The binder, a nanobody, covers a patch of a SAF domain-containing protein from Lachnospiraceae where a helical stretch lies beside strands and loops.

Target sequence: MVLADDITKTDEVMDKYLNGYQVTSFAAESFPGGVNGSLRKGDIVNVYALDPATEVLTLMAENVYVADVYDNAGNKVSTPEEIATSFTIYVTDEEVEQINLAVVYGGVQMYLIVE

Starting nanobody: EVQLVESGGGLVQAGESLRLSCAASGSIADVDFMGWYRQPPGKQREGVAAIFIKGTTFYAESVKGRFAISKANAKNTVYLQMNSLRPEDTAVYYCKVVDDPKEYWGQGTQVTVSS

A model of the two together, with the target as the first chain:
């Protein structure tokens, strides 16, 4: 099954970081959904959420840059031993609303993009 | 506060190359991303290329394959190699550094490409 908007156009990806972006944040509600607390500043992720109407993981934001990460007490995470549960991310206007929907949906699953 | 100084602009003929430099007054190793933006005559500023903390690069479609962004963390400098220049590349080129929540801009360097 091909998810809506899972085909990324080159112009859309380039425009995200060249012509404008917004900064927002959210917390992973599960350890596996937050890549087991391993995300750090500089990581790039794809963010999925479980659409409650279809029960299908739906791509909410693609090529999302992780600008900072925090633990569940609000402390910035910098060492490999710390557990990141909250994330500051760069997104487009559309992706901000999709991230908000993802938080409401729950079942957020992030996929770390490895070079 | 980080100060940015662009250099390397000038007048060139179509088809020639230029290399822009953006020297930062402080460390760029841990900034989120650095980018080059340009403002053509009578038009709005537009993104050209960006390089992220871990080395991932993005390019506007109009320059892909012709321009290359790079950085030298030891020199606190980001570069834009501009090959196969065209008259439409004429613009003031600005360097930007993003280290959330802070943004820093250079003063700009003029690039003029004559036919």
């Amino acid at each position: 099954m091909v998810l809506a908007d899972d085909i990324t156009k080159t112009d859309e990806v380039m425009d995200k970081y060249l012509n404008g972006y917004q900064v927002t944040s959210f917390a992973a509600e599960s350890f596996p959904g937050g890549v087991n607390g391993s995300l750090r500043k500089g990581d790039i992720v794809n963010v999925y959420a479980l659409d409650p109407a279809t029960e299908v993981l739906t791509l909410m934001a693609e090529n999302v840059y992780v600008a900072d990460v925090y633990d569940n007490a609000g402390n910035k995470v910098s060492t490999p031993e710390e557990i990141a549960t909250s994330f500051t991310i760069y997104v487009t206007d559309e992706e901000v609303e999709q991230i908000n929907l993802a938080v409401v949906y729950g079942g957020v699953q992030m996929y770390l993009i490895v070079e | 506060e980080v100060q940015l100084v662009e250099s390397g602009g000038g007048l060139v003929q179509a088809g020639e190359s230029l290399r822009l430099s953006c020297a930062a007054s402080g460390s760029i190793a841990d900034v989120d991303f650095m980018g080059w933006y340009r403002q053509p005559p009578g038009k709005q500023r537009e993104g050209v290329a960006a390089i992220f903390i871990k080395g991932t690069t993005f390019y506007a479609e109009s320059v892909k394959g012709r321009f290359a962004i790079s950085k030298a963390n030891a020199k606190n400098t980001v570069y834009l190699q501009m090959n196969s220049l065209r008259p439409e590349d004429t613009a003031v080129y600005y360097c930007k550094v993003v280290d959330d929540p802070k943004e820093y801009w250079g003063q700009g360097t003029q690039v003029t490409v004559s036919s």

Residues are numbered sequentially along each chain, not by an antibody scheme. All structures and outcomes here are computed, not measured. Each round edits the reference, the best design up to that point.

Do Tyr59 to Leu, Lys96 to Tyr and Glu103 to Trp together weaken or strengthen binding?

Prediction: They strengthen it, giving a new reference. In CDR3, Lys96 only grazed the target's Tyr21, and Glu103 hydrogen-bonded to it. Now Tyr96 rests on the target's Leu18, and Trp103 on Leu18 and Tyr21. Position 59, in CDR2, loosens its contact with the target's Met14, and the pose shifts. Aromatic rings plausibly suit this hydrophobic surface, though this round cannot apportion credit.

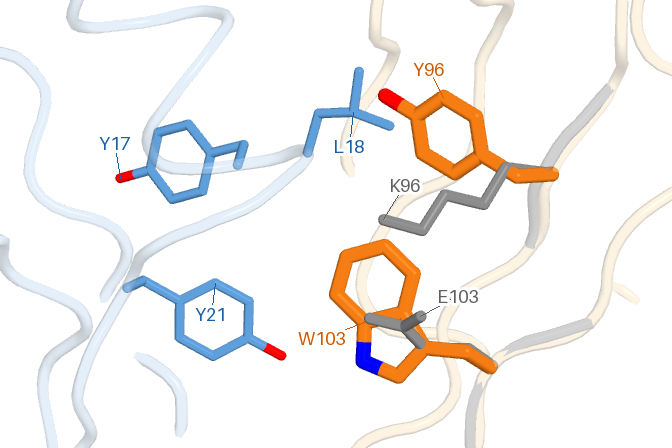
Glu103 to Trp and Lys96 to Tyr near target Tyr17, Leu18 and Tyr21, with the old binder overlaid on the new pose, old side chains gray, new ones orange and target residues blue. Throughout, dashed lines are the polar contacts of just the one model drawn; only those that persist from model to model count as bonds in the text.

Is the Phe58 to Ile variant a stronger binder?

Prediction: Yes, stronger, and it becomes the reference. This CDR2 side chain trades the target's Val13 and Asn63 for Met14 and Tyr17, while the binder's Tyr96 gains a hydrogen bond to the Tyr17 backbone. A compact, branched group may fit the helix better than a ring.

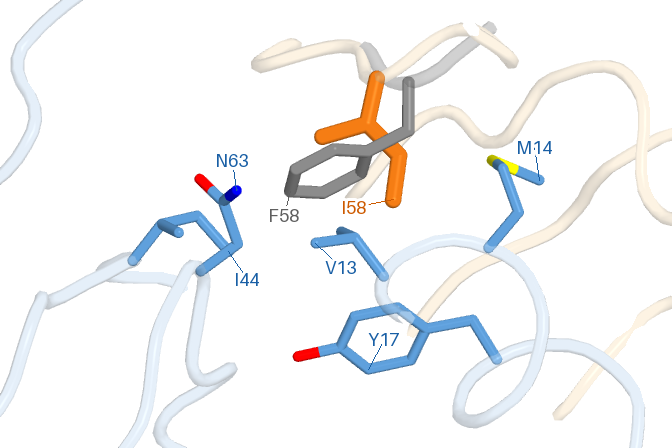
Phe58 to Ile beside target Val13, Met14, Tyr17 and Asn63.

After Tyr96 to Lys, does the nanobody bind more or less avidly?

Prediction: Less avidly, it seems, so Tyr96 stays. Tyrosine lay against the target's Tyr17 and Leu18 and made that backbone hydrogen bond. Lysine merely brushes the target's Tyr21, and the pose moves. This lone reversal suggests that Tyr96 contributed to the first round's gain.

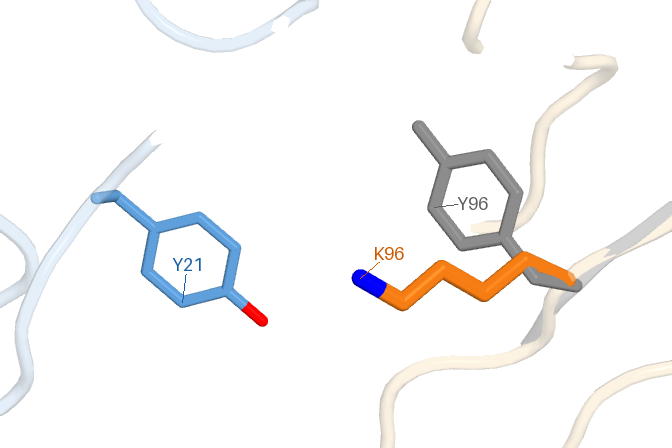
Tyr96 to Lys near target Tyr21, with the old binder overlaid on the new pose.

Do Phe33 to Leu, Lys54 to Arg and Leu59 to Val weaken or strengthen binding?

Prediction: They weaken it greatly and are dropped. In the reference, Phe33 of CDR1 touches the target's Tyr17 and Tyr90, Lys54 of CDR2 pairs with its Asp43, and Leu59 makes little contact. The variant has no reliable pose, so the cause is unresolved.

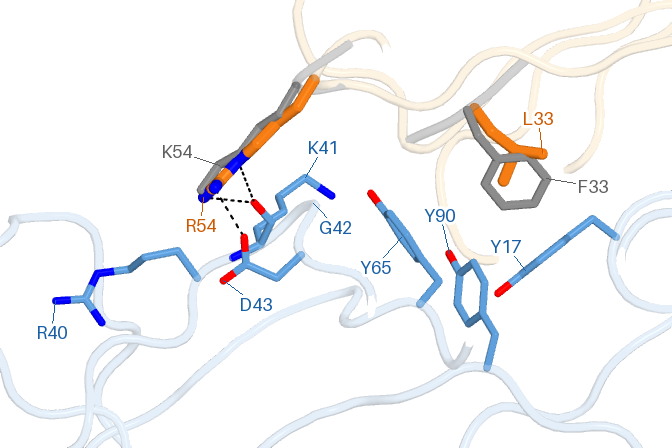
Lys54 to Arg and Phe33 to Leu among target Tyr17, Gly42, Asp43 and Tyr90.

Is the Ala50 to Val variant a stronger binder?

Prediction: Yes, much stronger, and it is the new reference. Alanine, in CDR2, scarcely reached the target's Met14, whereas valine presses against both Met14 and Tyr17. Its extra methyl groups probably fill a hydrophobic gap beside the helix.

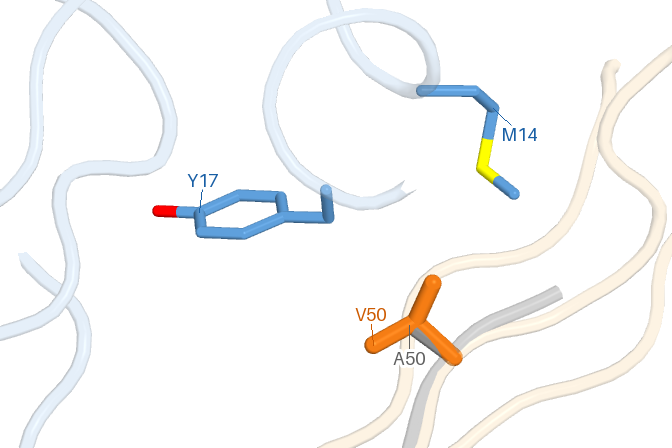
Ala50 to Val beside target Met14 and Tyr17.

After Ile53 to Leu, Thr56 to Ile and Tyr96 to Arg, is binding more or less avid?

Prediction: Far less avid, and the reference stands. In CDR2, position 53 leaves the target's Tyr65 for Lys41, and position 56 leaves its Ile44 for Glu115. Arg96 loses hold of the target's Tyr17 and Leu18, and the pose shifts. That echoes lysine at 96, but any of these edits may contribute.

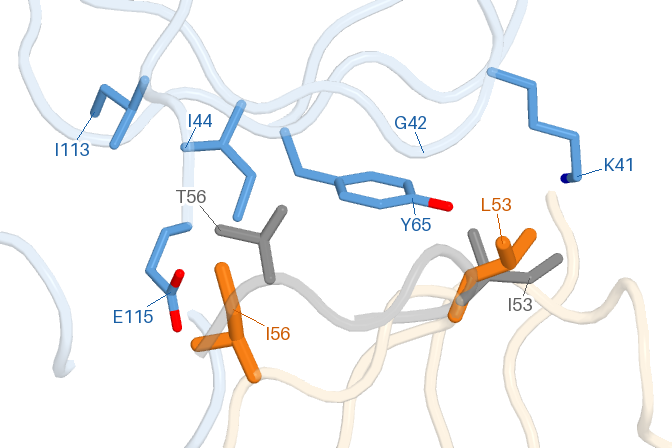
Ile53 to Leu and Thr56 to Ile near target Lys41, Ile44, Tyr65 and Glu115.

Does Lys54 to Asp weaken or strengthen binding?

Prediction: It weakens it sharply, so Lys54 stays. Lysine sat against the target's Gly42 and formed a salt bridge with Asp43. Aspartate hardly reaches Gly42 and loses the bridge. Bringing a negative charge near Asp43 probably adds to the cost.

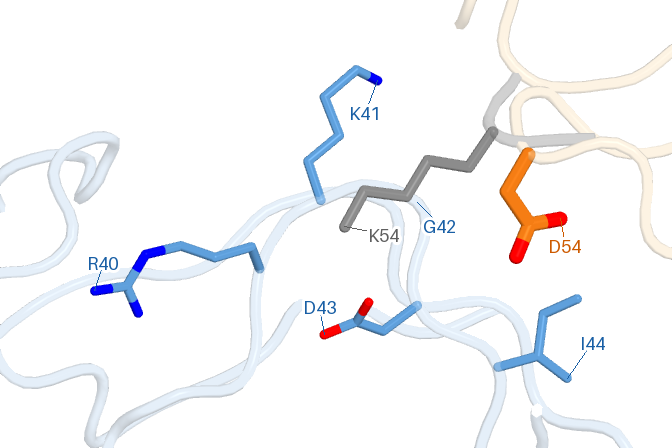
Lys54 to Asp near target Gly42 and Asp43.

Is the Phe33 to Tyr variant a stronger binder?

Prediction: No, it binds about as well, and Phe33 is retained. Either ring nestles among the target's Tyr17, Tyr21 and Tyr90. The hydroxyl adds a hydrogen bond to the Tyr17 backbone, but the binder's Val50 loses touch with Tyr17, perhaps cancelling the benefit.

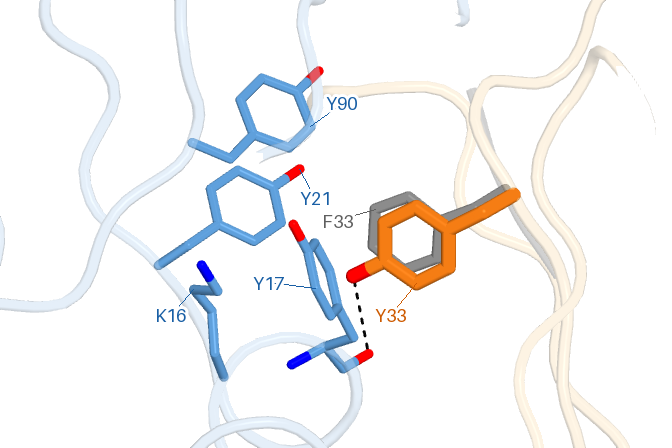
Phe33 to Tyr among target Tyr17, Tyr21 and Tyr90.

After Asp100 to Arg, does the nanobody bind more or less avidly?

Prediction: Much less avidly, it seems, so Asp100 stays. This CDR3 aspartate touched the target's Tyr21 and Tyr90 and hydrogen-bonded to Tyr21. Arginine keeps Tyr90 and gains a salt bridge with the target's Asp68, but abandons Tyr21, and helix contacts elsewhere are lost. The new charge pair apparently cannot compensate.

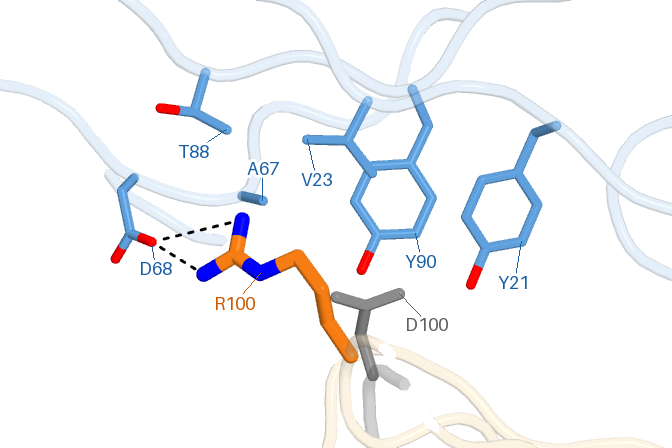
Asp100 to Arg near target Tyr21, Asp68 and Tyr90.

Does Trp103 to Tyr weaken or strengthen binding?

Prediction: It weakens it, and Trp103 is kept. Tryptophan spanned the target's Tyr17, Leu18, Gly20 and Tyr21, while tyrosine reaches only Tyr21. The breadth of the double ring seems to matter here.

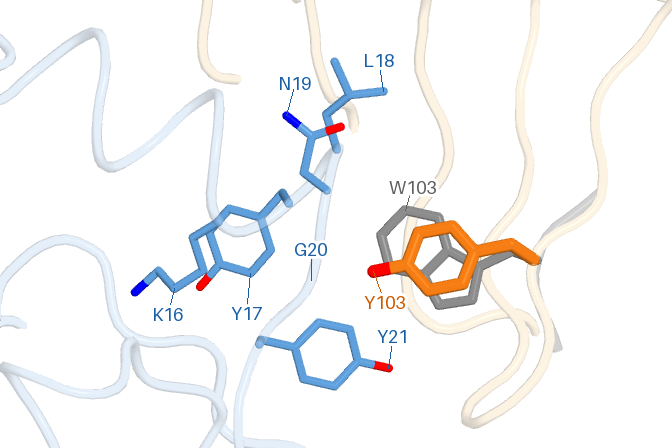
Trp103 to Tyr beside target Tyr17, Leu18, Gly20 and Tyr21.

Is the variant with Phe52 to Leu, Thr56 to Val and Leu59 to Pro a stronger binder?

Prediction: No, it is far weaker and is set aside. The reference's Phe52, in CDR2, links the target's Tyr17, Ile44 and Tyr65, and Thr56 also meets Ile44. Losing the ring could hurt, as could proline's constraint on the backbone, but no dependable pose emerges to tell.

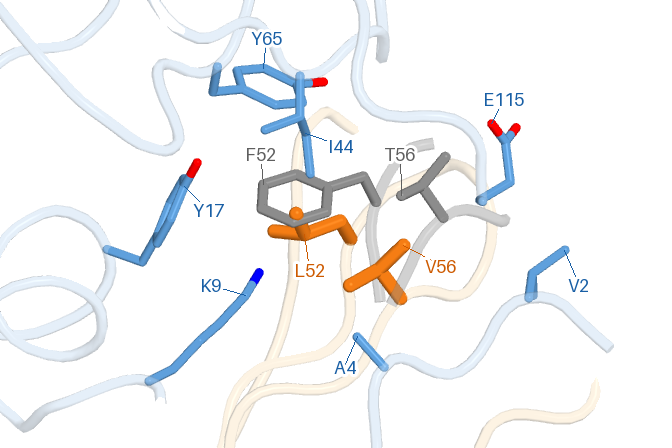
Phe52 to Leu and Thr56 to Val with target Tyr17, Ile44 and Tyr65.

After Ile53 to Asp, is binding more or less avid?

Prediction: Less avid, it seems, so Ile53 stays. Isoleucine leaned on the target's Tyr65. Aspartate hydrogen-bonds to it instead and forms a salt bridge with the target's Lys41. These bonds may not repay the lost nonpolar contact and the cost of stripping water from a charge.

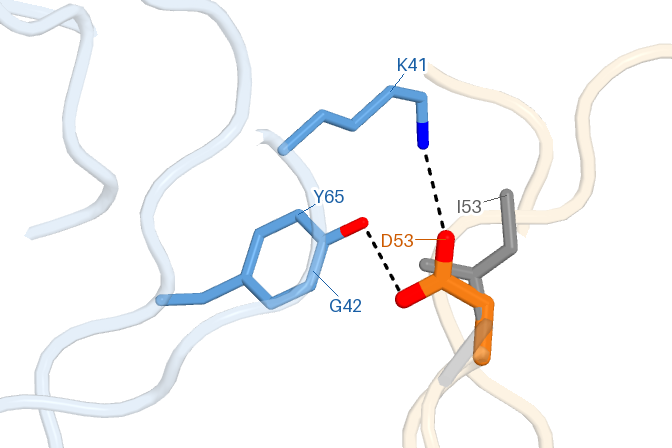
Ile53 to Asp beside target Lys41 and Tyr65.

Does Ile58 to Ser weaken or strengthen binding?

Prediction: It weakens it greatly, so Ile58 remains. In the current reference, isoleucine fits among the target's Val13, Met14, Tyr17 and Asn63. Serine yields no trustworthy pose, and is probably too small and polar for that space.

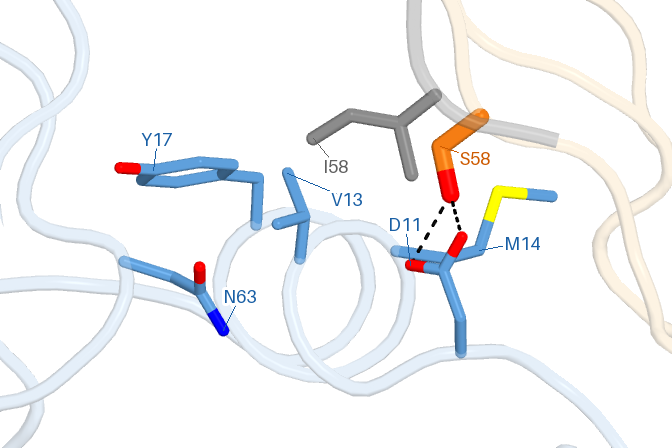
Ile58 to Ser near target Val13, Met14, Tyr17 and Asn63.

Is the variant with Phe33 to Asp, Phe52 to Glu and Tyr96 to Phe a stronger binder?

Prediction: No, it is far weaker and is discarded. All three original rings touch the target's Tyr17. Two become acids, likely poor partners for an aromatic surface, and the third loses its hydrogen-bonding hydroxyl. The pose is too uncertain to separate these effects.

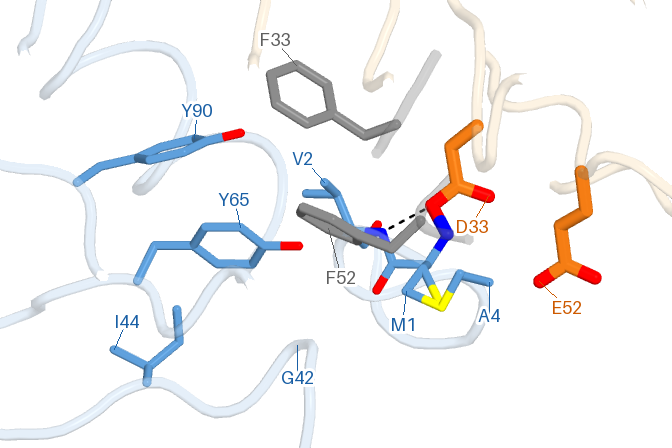
Phe33 to Asp and Phe52 to Glu with target Ile44, Tyr65 and Tyr90.

After Phe52 to Tyr, Tyr96 to Trp and Val98 to Thr, is binding more or less avid?

Prediction: Far less avid, and the reference holds. Val98, in CDR3, only skimmed the target's Tyr21. The rings at 52 and 96 both grow and might crowd the target's Tyr17, but without a credible pose that is conjecture.

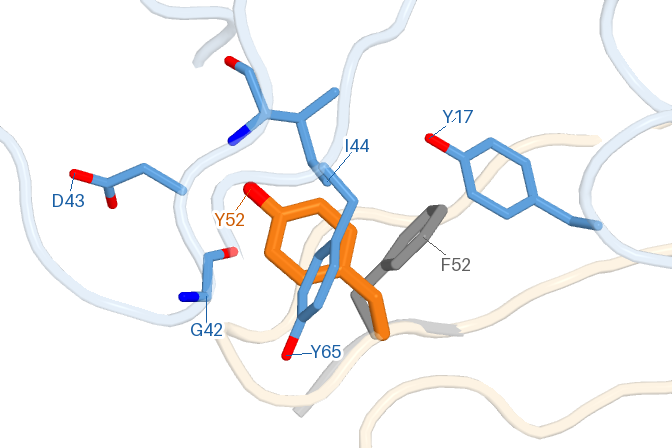
Phe52 to Tyr near target Tyr17, Ile44 and Tyr65, with the variant overlaid on the earlier pose.

Do Phe33 to Leu, Leu59 to His and Asp100 to Glu weaken or strengthen binding?

Prediction: They weaken it and are not kept. Glu100 preserves aspartate's contacts, and His59 stays peripheral. Leu33 keeps the target's Tyr17 but loses Tyr21 and Tyr90, making the missing ring a likely, though unisolated, cause.

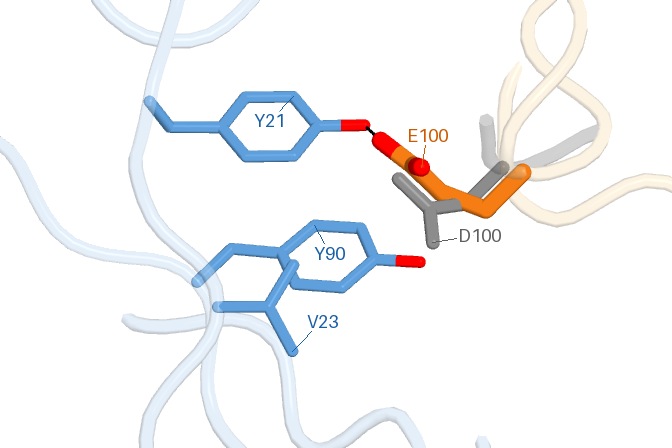
Asp100 to Glu beside target Tyr21 and Tyr90.

Is the Leu59 to Tyr variant a stronger binder?

Prediction: No, it binds about as well, and Leu59 stays. Both side chains only glance off the target's Met14. Since restoring the starting residue changes so little, this position probably added little in the first round.

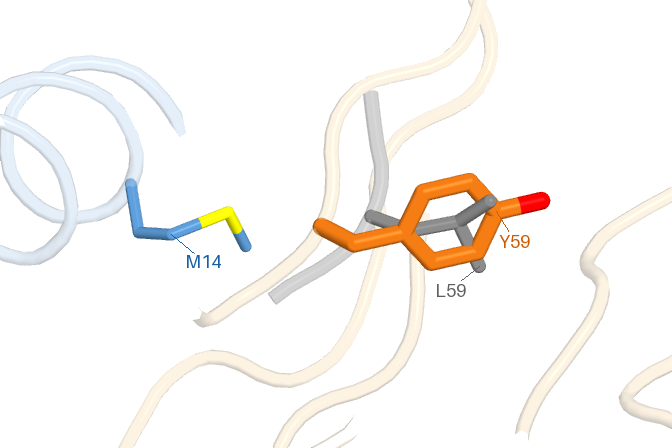
Leu59 to Tyr near target Met14.

After Asp32 to Thr, does the nanobody bind more or less avidly?

Prediction: Far less avidly, it seems, so Asp32 stays. This CDR1 aspartate forms a salt bridge with the target's Lys41 and a hydrogen bond with Tyr65. Neutral threonine cannot make the bridge, which may be why no convincing pose is found.

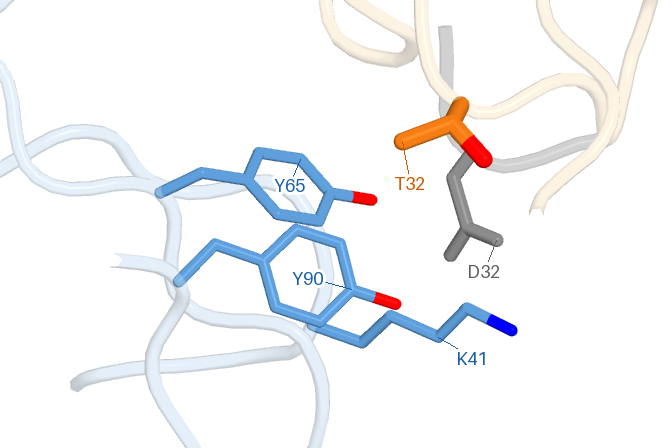
Asp32 to Thr near target Lys41, Tyr65 and Tyr90.

Do Phe33 to Ser, Ile53 to Ala and Ile58 to Leu weaken or strengthen binding?

Prediction: They weaken it greatly, and the reference is unchanged. The first two shrink side chains that met the target's tyrosines, and the third reshapes a contact with its helix. Lost hydrophobic contact is plausible, but the unreliable pose singles out no edit.

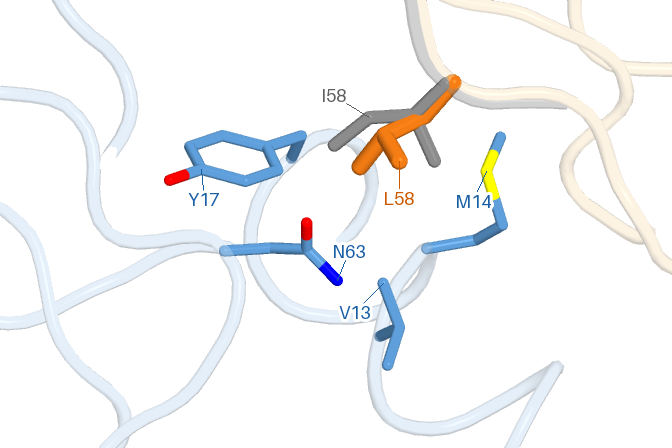
Ile58 to Leu near target Val13, Met14, Tyr17 and Asn63, with the variant overlaid on the earlier pose.

The best design comes from the fifth round and carries Ala50 to Val, Phe58 to Ile, Tyr59 to Leu, Lys96 to Tyr and Glu103 to Trp. It has a confidently modelled interface and is predicted to bind far better than the start.

Final nanobody: EVQLVESGGGLVQAGESLRLSCAASGSIADVDFMGWYRQPPGKQREGVAVIFIKGTTILAESVKGRFAISKANAKNTVYLQMNSLRPEDTAVYYCYVVDDPKWYWGQGTQVTVSS

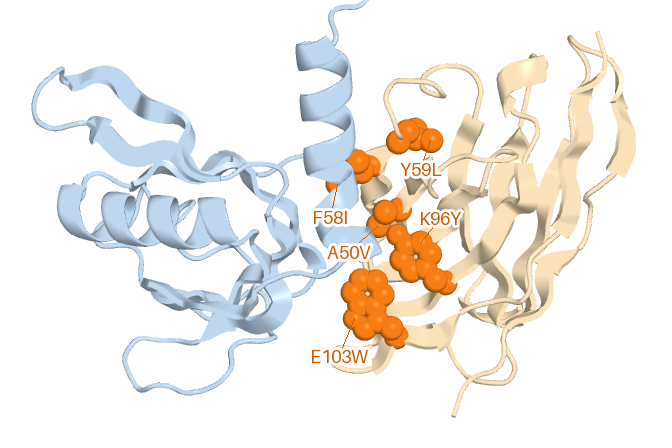
The whole final complex, target pale blue and binder pale orange, with side chains that differ from the start as orange spheres.

The predictions favor close hydrophobic cover of the target's Met14, Tyr17, Leu18 and Tyr21. On the binder, that means branched Val50 and Ile58, Tyr96 with its backbone hydrogen bond, broad Trp103, and Phe or Tyr at 33. Phe52 and Ile53 extend the cover to the target's Tyr65, although position 52 was never edited alone.

Around this core, they favor Asp32 facing the target's Lys41, Lys54 facing its Asp43, and an acid at 100 bonded to its Tyr21. Binder position 59 accepts Leu or Tyr. The predictions argue against shrinking the core side chains, removing or reversing those charges, and giving up close packing for a new salt bridge.